Interviewer: The target is a putative monothiol glutaredoxin, ycf64-like, from Hypnea: MQKNFNTTIETLIKQYPIVLFIKGDKYSQKCNFSKQAVDILNKFNIEYHTINVLNNKKLKDQLKIHSQWPTIPQLYINQEFIGGTDIIINLYKTLKLHEILEVHVNS

The starting binder is a nanobody, numbered sequentially along its chain: QVQLVESGGGLVQAGGSLRLSCAASGSGVSIAVMGWYRQAPGKQRELVAAISSDGSTIYADSVKGRFTLSRDNAKNTVYLQMNSLKPEDTAVYYCNVRLYPQYWGQGTQVTVSS

The two are predicted to dock like this:
């Protein structure tokens, strides 16, 4: 199980319990889908990490292969891929995102 | 609940073509990523192709240029056009609807004879 030695998605999602891959950063998103995802996570009293895929085209392409998901944003919790913006919105509206986030990232 | 109806598998000679279809119904399917996975005997299930509601796609390297995944959002149906089939494409193909939780079809056998 040998991969390229650049920072890999596996390293990032292992390092941070909650990771959101977006276009832009936590304070200035570059697309509406990224803004919606950040706005939802900001409604919780949690720490999370954002990674800007616009800085690294290879990261963006590798991310889609890793998650087997064709779009950005991508949310990972405890190394598990949860979904993109539409999934995040749906989980929030159905109160399921709250349950998922209550399972601590170090569990 | 989500229901999946798969069709289009079968036996075909190498170099031939098949078209798989999967219709999804149920709550949330319009926002799901839909696609196909396959599992050959003795191997792990692997992604073949996936497509989002906005039409964005990903393909496994082994099928790029030969397979085309398309989506009819009005019917929540995906179609996998498989051209230039090879014996190594032989597998059970599973429709997949990615929501939280995700849903799987029962699988359809594709057999490519040499």
């Amino acid at each position: 199980m040998q991969k390229n030695f650049n920072t890999t998605i596996e390293t990032l999602i292992k390092q941070y319990p909650i990771v959101l891959f977006i276009k832009g950063d936590k304070y200035s998103q570059k697309c509406n889908f990224s803004k919606q995802a950040v706005d939802i996570l900001n409604k919780f009293n949690i720490e999370y990490h954002t990674i800007n895929v616009l800085n690294n085209k290879k990261l963006k392409d590798q991310l889609k292969i890793h998650s087997q998901w064709p779009t950005i944003p991508q949310l990972y919790i405890n190394q598990e891929f949860i979904g993109g913006t539409d999934i995040i919105i749906n989980l929030y509206k159905t109160l399921k995102l709250h349950e998922i986030l209550e399972v601590h990232v170090n569990s | 609940q989500v229901q999946l109806v798969e069709s289009g598998g079968g036996l075909v000679q190498a170099g031939g073509s098949l078209r798989l279809s999967c219709a999804a119904s149920g709550s949330g399917v319009s926002i799901a990523v839909m696609g196909w996975y396959r599992q050959a005997p003795g191997k792990q299930r692997e992604l073949v192709a996936a497509i989002s509601s906005d039409g964005s796609t990903i393909y496994a390297d082994s099928v790029k240029g030969r397979f085309t995944l398309s989506r009819d959002n009005a019917k929540n149906t995906v179609y996998l056009q498989m051209n230039s089939l090879k014996p190594e494409d032989t597998a059970v193909y599973y429709c997949n609807v990615r929501l939280y939780p995700q849903y799987w079809g029962q699988g359809t056998q594709v057999t490519v004879s040499s």

How does it sit?

Designer: Every structure and change in binding here is computed by a model, not measured. The binder's V33, L47 and I58 gather around the target loop Q68–P70, and framework Y37 hydrogen-bonds to Q68. In CDR1, I31 rests on the target's helical D86 and N90. In CDR3, R98 hydrogen-bonds to the backbone of target S67 and Q68 and lies against W69 and F81, while Y100 meets target I82, L91 and I100.

Interviewer: What does I31Q do to the contact with target D86 and N90?

Designer: It is predicted to destabilize the complex severely, leaving no reliable pose. Glutamine might seem suited to polar neighbors, but isoleucine's compact, nonpolar shape probably fits this helix better.

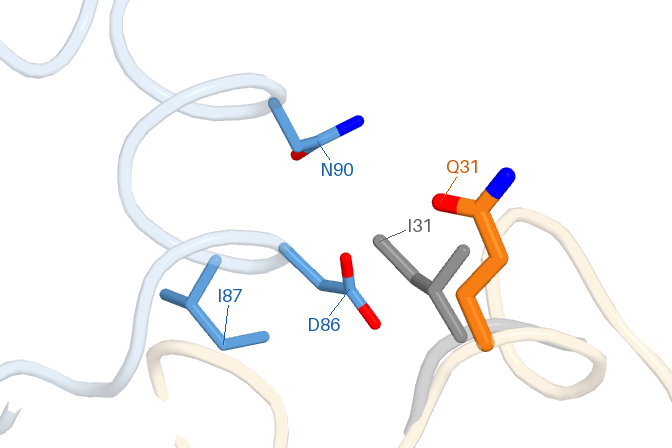
Binder mutation I31Q beside target D86, I87 and N90, with the old side chain gray, the new one orange and target residues blue. These views use one predicted model apiece and draw its polar contacts as dashes; the text follows the consensus of the predictions, so the two can differ.

Interviewer: How about S53A, R98Y and Y100I together?

Designer: S53 only grazes target D86, while R98 and Y100 make the CDR3 contacts I described. The predicted effect is strongly negative, and the binder's placement becomes uncertain. Losing arginine's hydrogen bonds and tyrosine's reach could both matter, but this design cannot separate the causes.

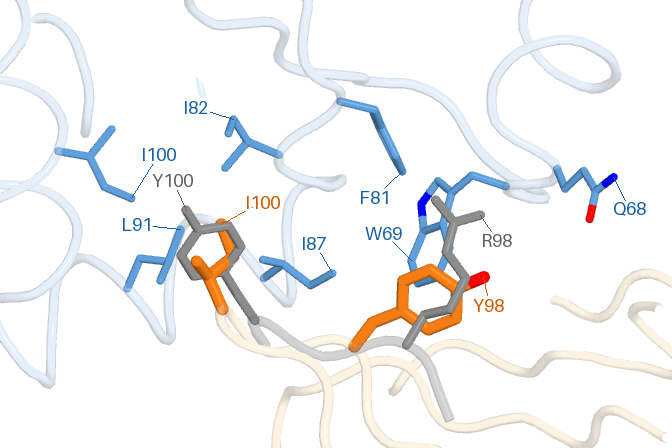
Binder mutations Y100I and R98Y near target Q68, W69, F81, I82, L91 and I100.

Interviewer: And V33Q with S56T and I58L?

Designer: V33 lies on target W69 and P70, S56 brushes P70 and T71, and I58 covers Q68 through P70. The modelled interface improves, so this becomes the parent sequence. Q33 hydrogen-bonds to the backbone of Q68 and still touches W69, T56 settles against P70 and T71, and L58 keeps Q68. Threonine's extra methyl may fill space, though no single mutation can take the credit.

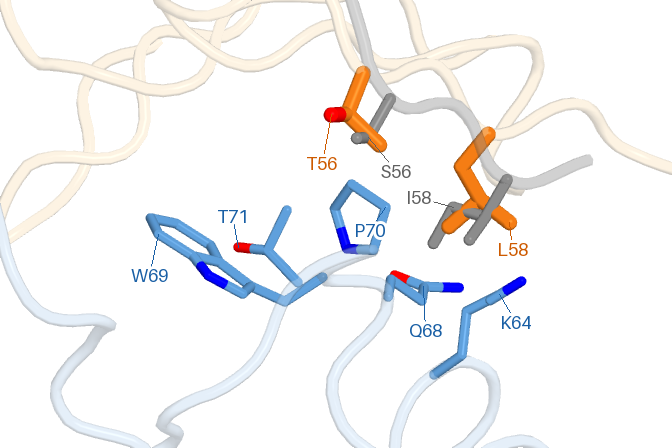
Binder mutations I58L and S56T around target K64, Q68, W69, P70 and T71.

Interviewer: What happens with T56V and R98S?

Designer: T56 sits on target P70 and T71, and R98 holds the loop backbone beside W69 and F81. This design is predicted to bind far worse, with no dependable arrangement. Serine is probably too short to replace arginine, but valine's loss of the threonine hydroxyl may contribute too.

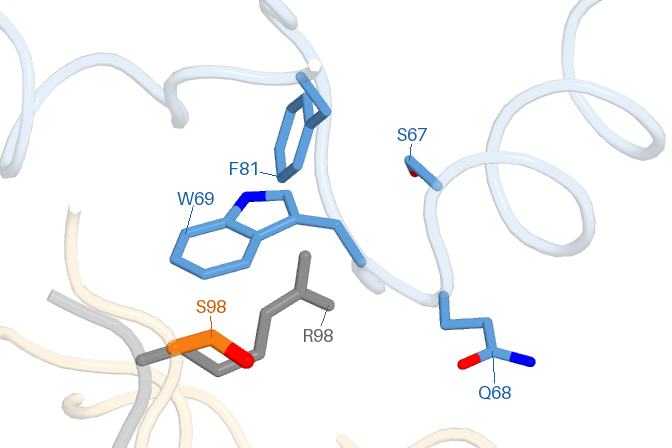
Binder mutation R98S with target S67, Q68, W69 and F81.

Interviewer: Q33 bonds to the backbone of target Q68 and touches W69. What about Q33Y?

Designer: The modelled interface deteriorates sharply, and no trustworthy pose emerges. A position that accepts valine and glutamine may lack room for a rigid aromatic ring.

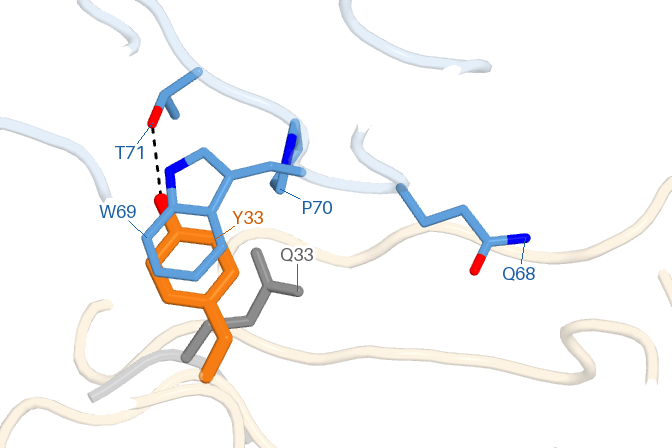
Binder mutation Q33Y beside target Q68, W69, P70 and T71.

Interviewer: How does L58Y fare, where leucine rests on target Q68?

Designer: It is predicted to destabilize the complex greatly, and the model cannot place the binder with confidence. Both isoleucine and leucine fit here, so tyrosine's bulk plausibly crowds the loop.

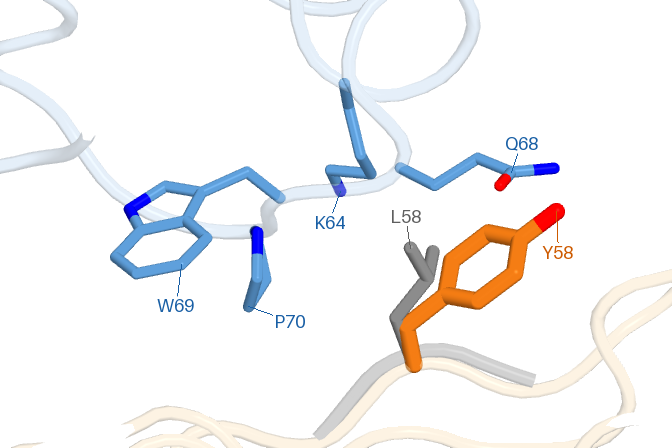
Binder mutation L58Y, overlaid on the parent's pose, with target K64, Q68, W69 and P70.

Interviewer: Suppose I31S is combined with Q33Y?

Designer: In the parent sequence, I31 touches target D86, I87 and N90, and Q33 engages Q68 and W69. The predicted effect is heavily negative, without a settled pose. Q33Y does that alone, so we learn little about serine itself.

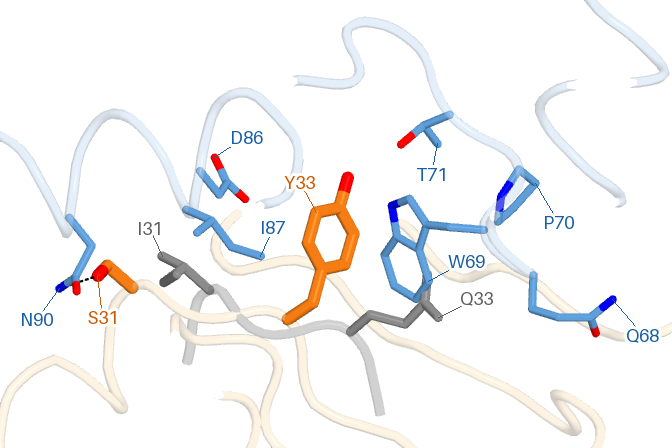
Binder mutations Q33Y and I31S near target Q68–T71, D86, I87 and N90.

Interviewer: And Q33V, at that same contact with target Q68 and W69?

Designer: Restoring valine is predicted to stabilize the complex, and it is carried forward. The backbone hydrogen bond goes, but V33 again lies against both W69 and P70. A snug nonpolar fit on those rings seems worth more than the bond. It also suggests that the earlier gain came from S56T, I58L or both.

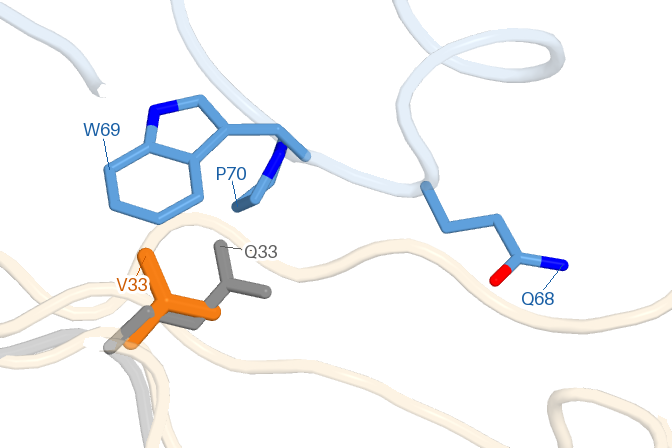
Binder mutation Q33V against target Q68, W69 and P70.

Interviewer: What do T56S, L58V and L99A do together?

Designer: T56 contacts target P70 and T71, L58 now contacts Q68 and P70, and L99 skims I87. The design is predicted to bind much worse, and its position is unresolved. Every mutation shortens a side chain, so the combined loss of packing is a reasonable suspect.

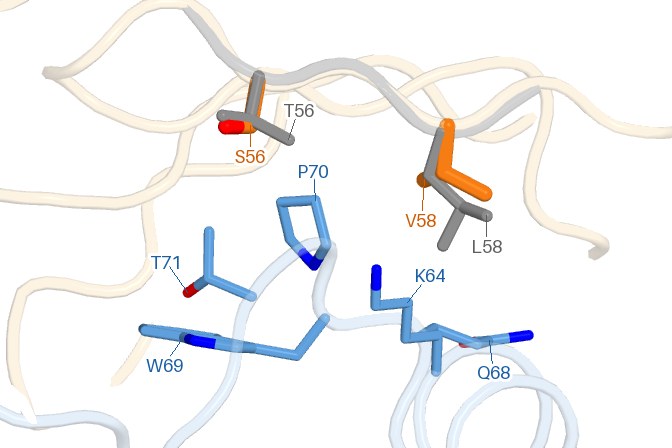
Binder mutations L58V and T56S, overlaid on the parent's pose, with target K64 and Q68–T71.

Interviewer: How about V33I, I51K and S52T?

Designer: V33 sits on target W69 and P70, I51 has no consistent target contact, and S52 lightly touches P70 and T71. The modelled interface deteriorates drastically, with no credible pose. Added methyl groups might crowd the loop, or lysine might disturb the nanobody's own packing; the causes remain entangled.

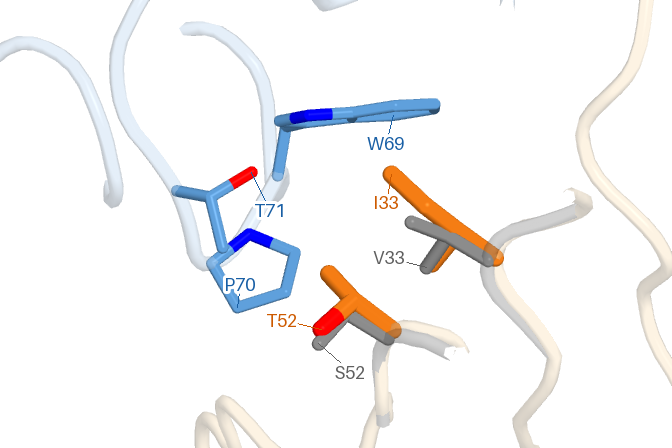
Binder mutations V33I and S52T, overlaid on the parent's pose, with target W69, P70 and T71.

Interviewer: A50, in CDR2, just brushes target Q68. What does A50V do?

Designer: The predicted effect is positive, and V50 joins the parent sequence. It packs against target P70, probably filling a small gap beside the proline ring that alanine leaves open.

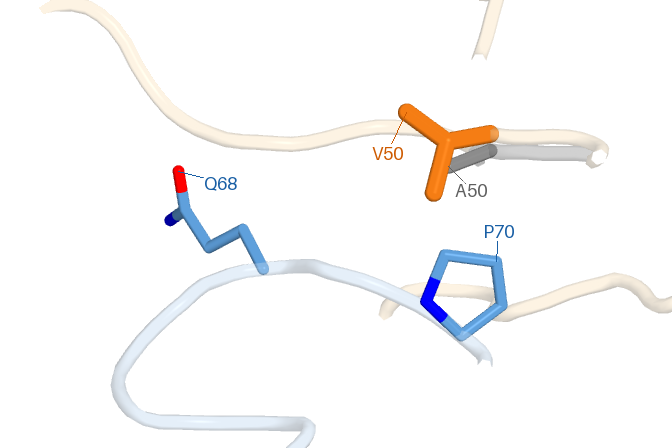
Binder mutation A50V near target Q68 and P70.

Interviewer: D54, also in CDR2, grazes target F33. What about D54W?

Designer: It is predicted to bind worse. Tryptophan does pack against F33, so the contacts alone don't explain the result. Aspartate may suit the shape or exposure of this binder turn better.

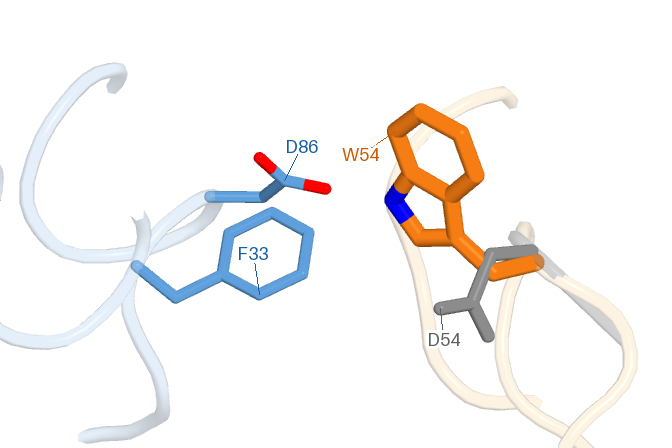
Binder mutation D54W with target F33 and D86.

Interviewer: And D54P, at the same light contact?

Designer: That is predicted to destabilize the complex as well. Proline makes no lasting contact with the target. Both replacements remove a small polar residue of a kind common in turns, which fits the idea that D54 supports the binder's local shape.

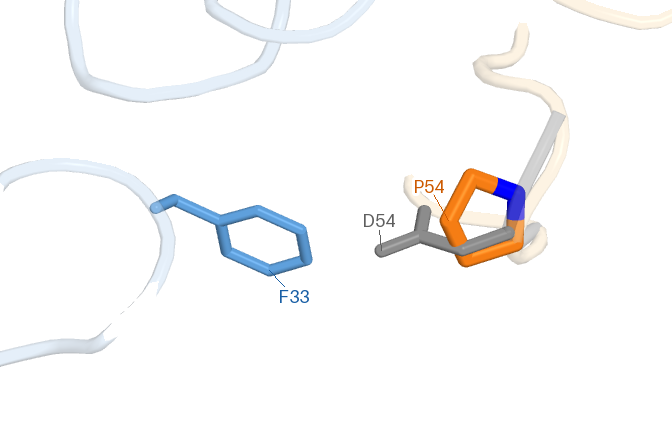
Binder mutation D54P near target F33.

Interviewer: What does R98I do alone?

Designer: R98 bonds to the backbone of target S67 and Q68 and lies along W69 and F81. The modelled interface deteriorates. The binder adopts a different pose, with its I98 only just reaching target H98 and E102. Isoleucine has neither arginine's length nor its side-chain hydrogen-bond donors, so arginine likely helps fix the orientation.

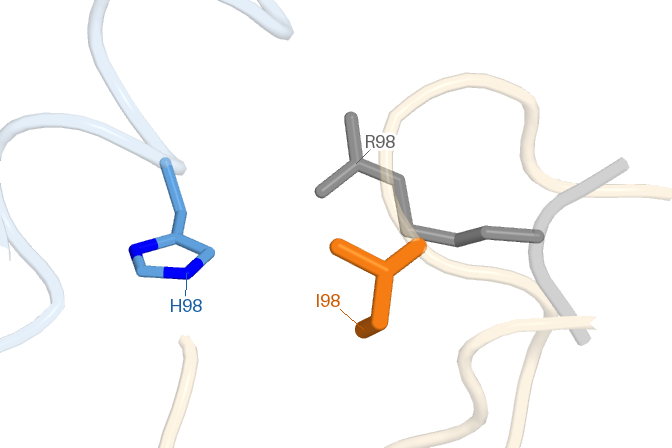
Binder mutation R98I near target H98, with the old binder overlaid on the new pose.

Interviewer: What about L99T with Y100D?

Designer: L99 skims target I87. Y100 now hydrogen-bonds to target E80 and packs against it, along with I82, L91 and I100. The predicted effect is severely negative, and no convincing pose remains. Aspartate would bring a negative charge to a largely nonpolar patch beside a glutamate, although L99T may share the blame.

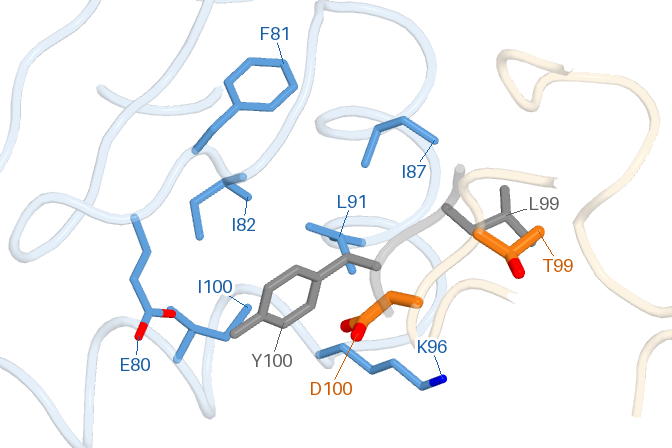
Binder mutations Y100D and L99T near target E80, I82, I87, L91 and I100.

Interviewer: And Y100I by itself, on that same patch?

Designer: It is predicted to bind far worse. Of tyrosine's partners, the new isoleucine retains only target I82. Being nonpolar is apparently not enough; the ring's breadth and reach seem necessary to span the patch.

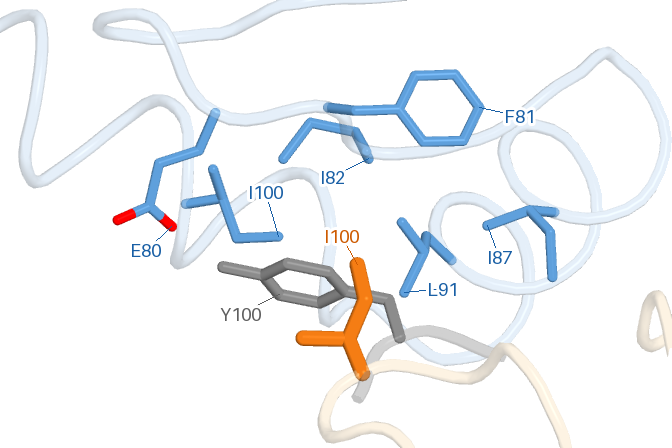
Binder mutation Y100I with target E80, F81, I82, I87, L91 and I100.

Interviewer: How do T56D and P101L fare together?

Designer: T56 rests on target P70 and T71, while P101 in CDR3 has no regular target contact. The pair is predicted to stabilize the complex and is kept. D56 touches T71, L101 makes no steady contact, and L99 now packs on target I87. Yet R98 loses its bond to Q68, Y100 loses E80, and binder D54 comes close to the like-charged target D86. These contacts don't readily explain the gain. Removing proline might let CDR3 settle differently, but neither mutation is tested alone.

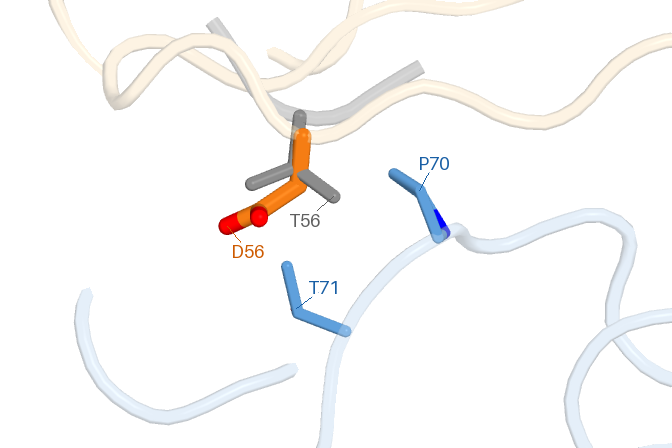
Binder mutation T56D beside target P70 and T71.

Interviewer: Which design is best overall?

Designer: That one, carrying A50V, S56D, I58L and P101L relative to the start. It is predicted to bind far better than the starting design, with a confidently modelled interface.

Its sequence is: QVQLVESGGGLVQAGGSLRLSCAASGSGVSIAVMGWYRQAPGKQRELVAVISSDGDTLYADSVKGRFTLSRDNAKNTVYLQMNSLKPEDTAVYYCNVRLYLQYWGQGTQVTVSS

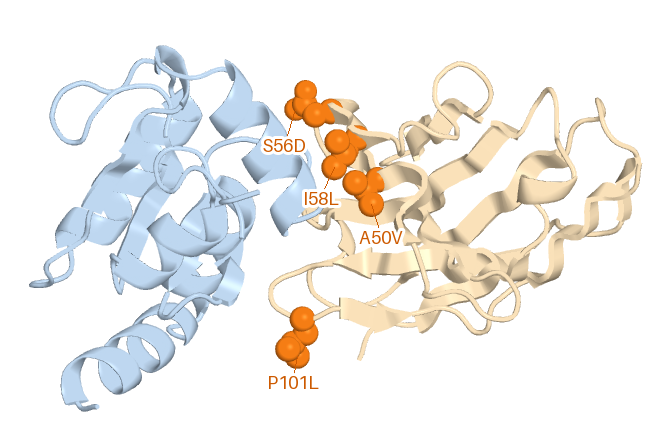
The whole final complex, with the target pale blue, the binder pale orange and side chains that differ from the start as orange spheres.

Interviewer: So what does this target want from a binder?

Designer: The predictions favor compact aliphatic side chains around the target's Q68–T71 loop: valine at binder positions 33 and 50, and leucine at 58, which also reaches target K64. Framework Y37 and L47 hold Q68 too, though they are never varied. Position 56 accommodates threonine, or aspartate when paired with L101.

They also favor arginine at binder position 98, bonding to the loop backbone and lying along W69 and F81, and tyrosine at 100, spanning target I82, L91, K96 and I100. Binder I31 covers the helix at D86, I87 and N90, with L99 alongside on I87.

They argue against tyrosine at binder positions 33 or 58, glutamine at 31, isoleucine at 98 or 100, and tryptophan or proline at 54. Close fit seems to count for more than an extra hydrogen bond or a bigger side chain.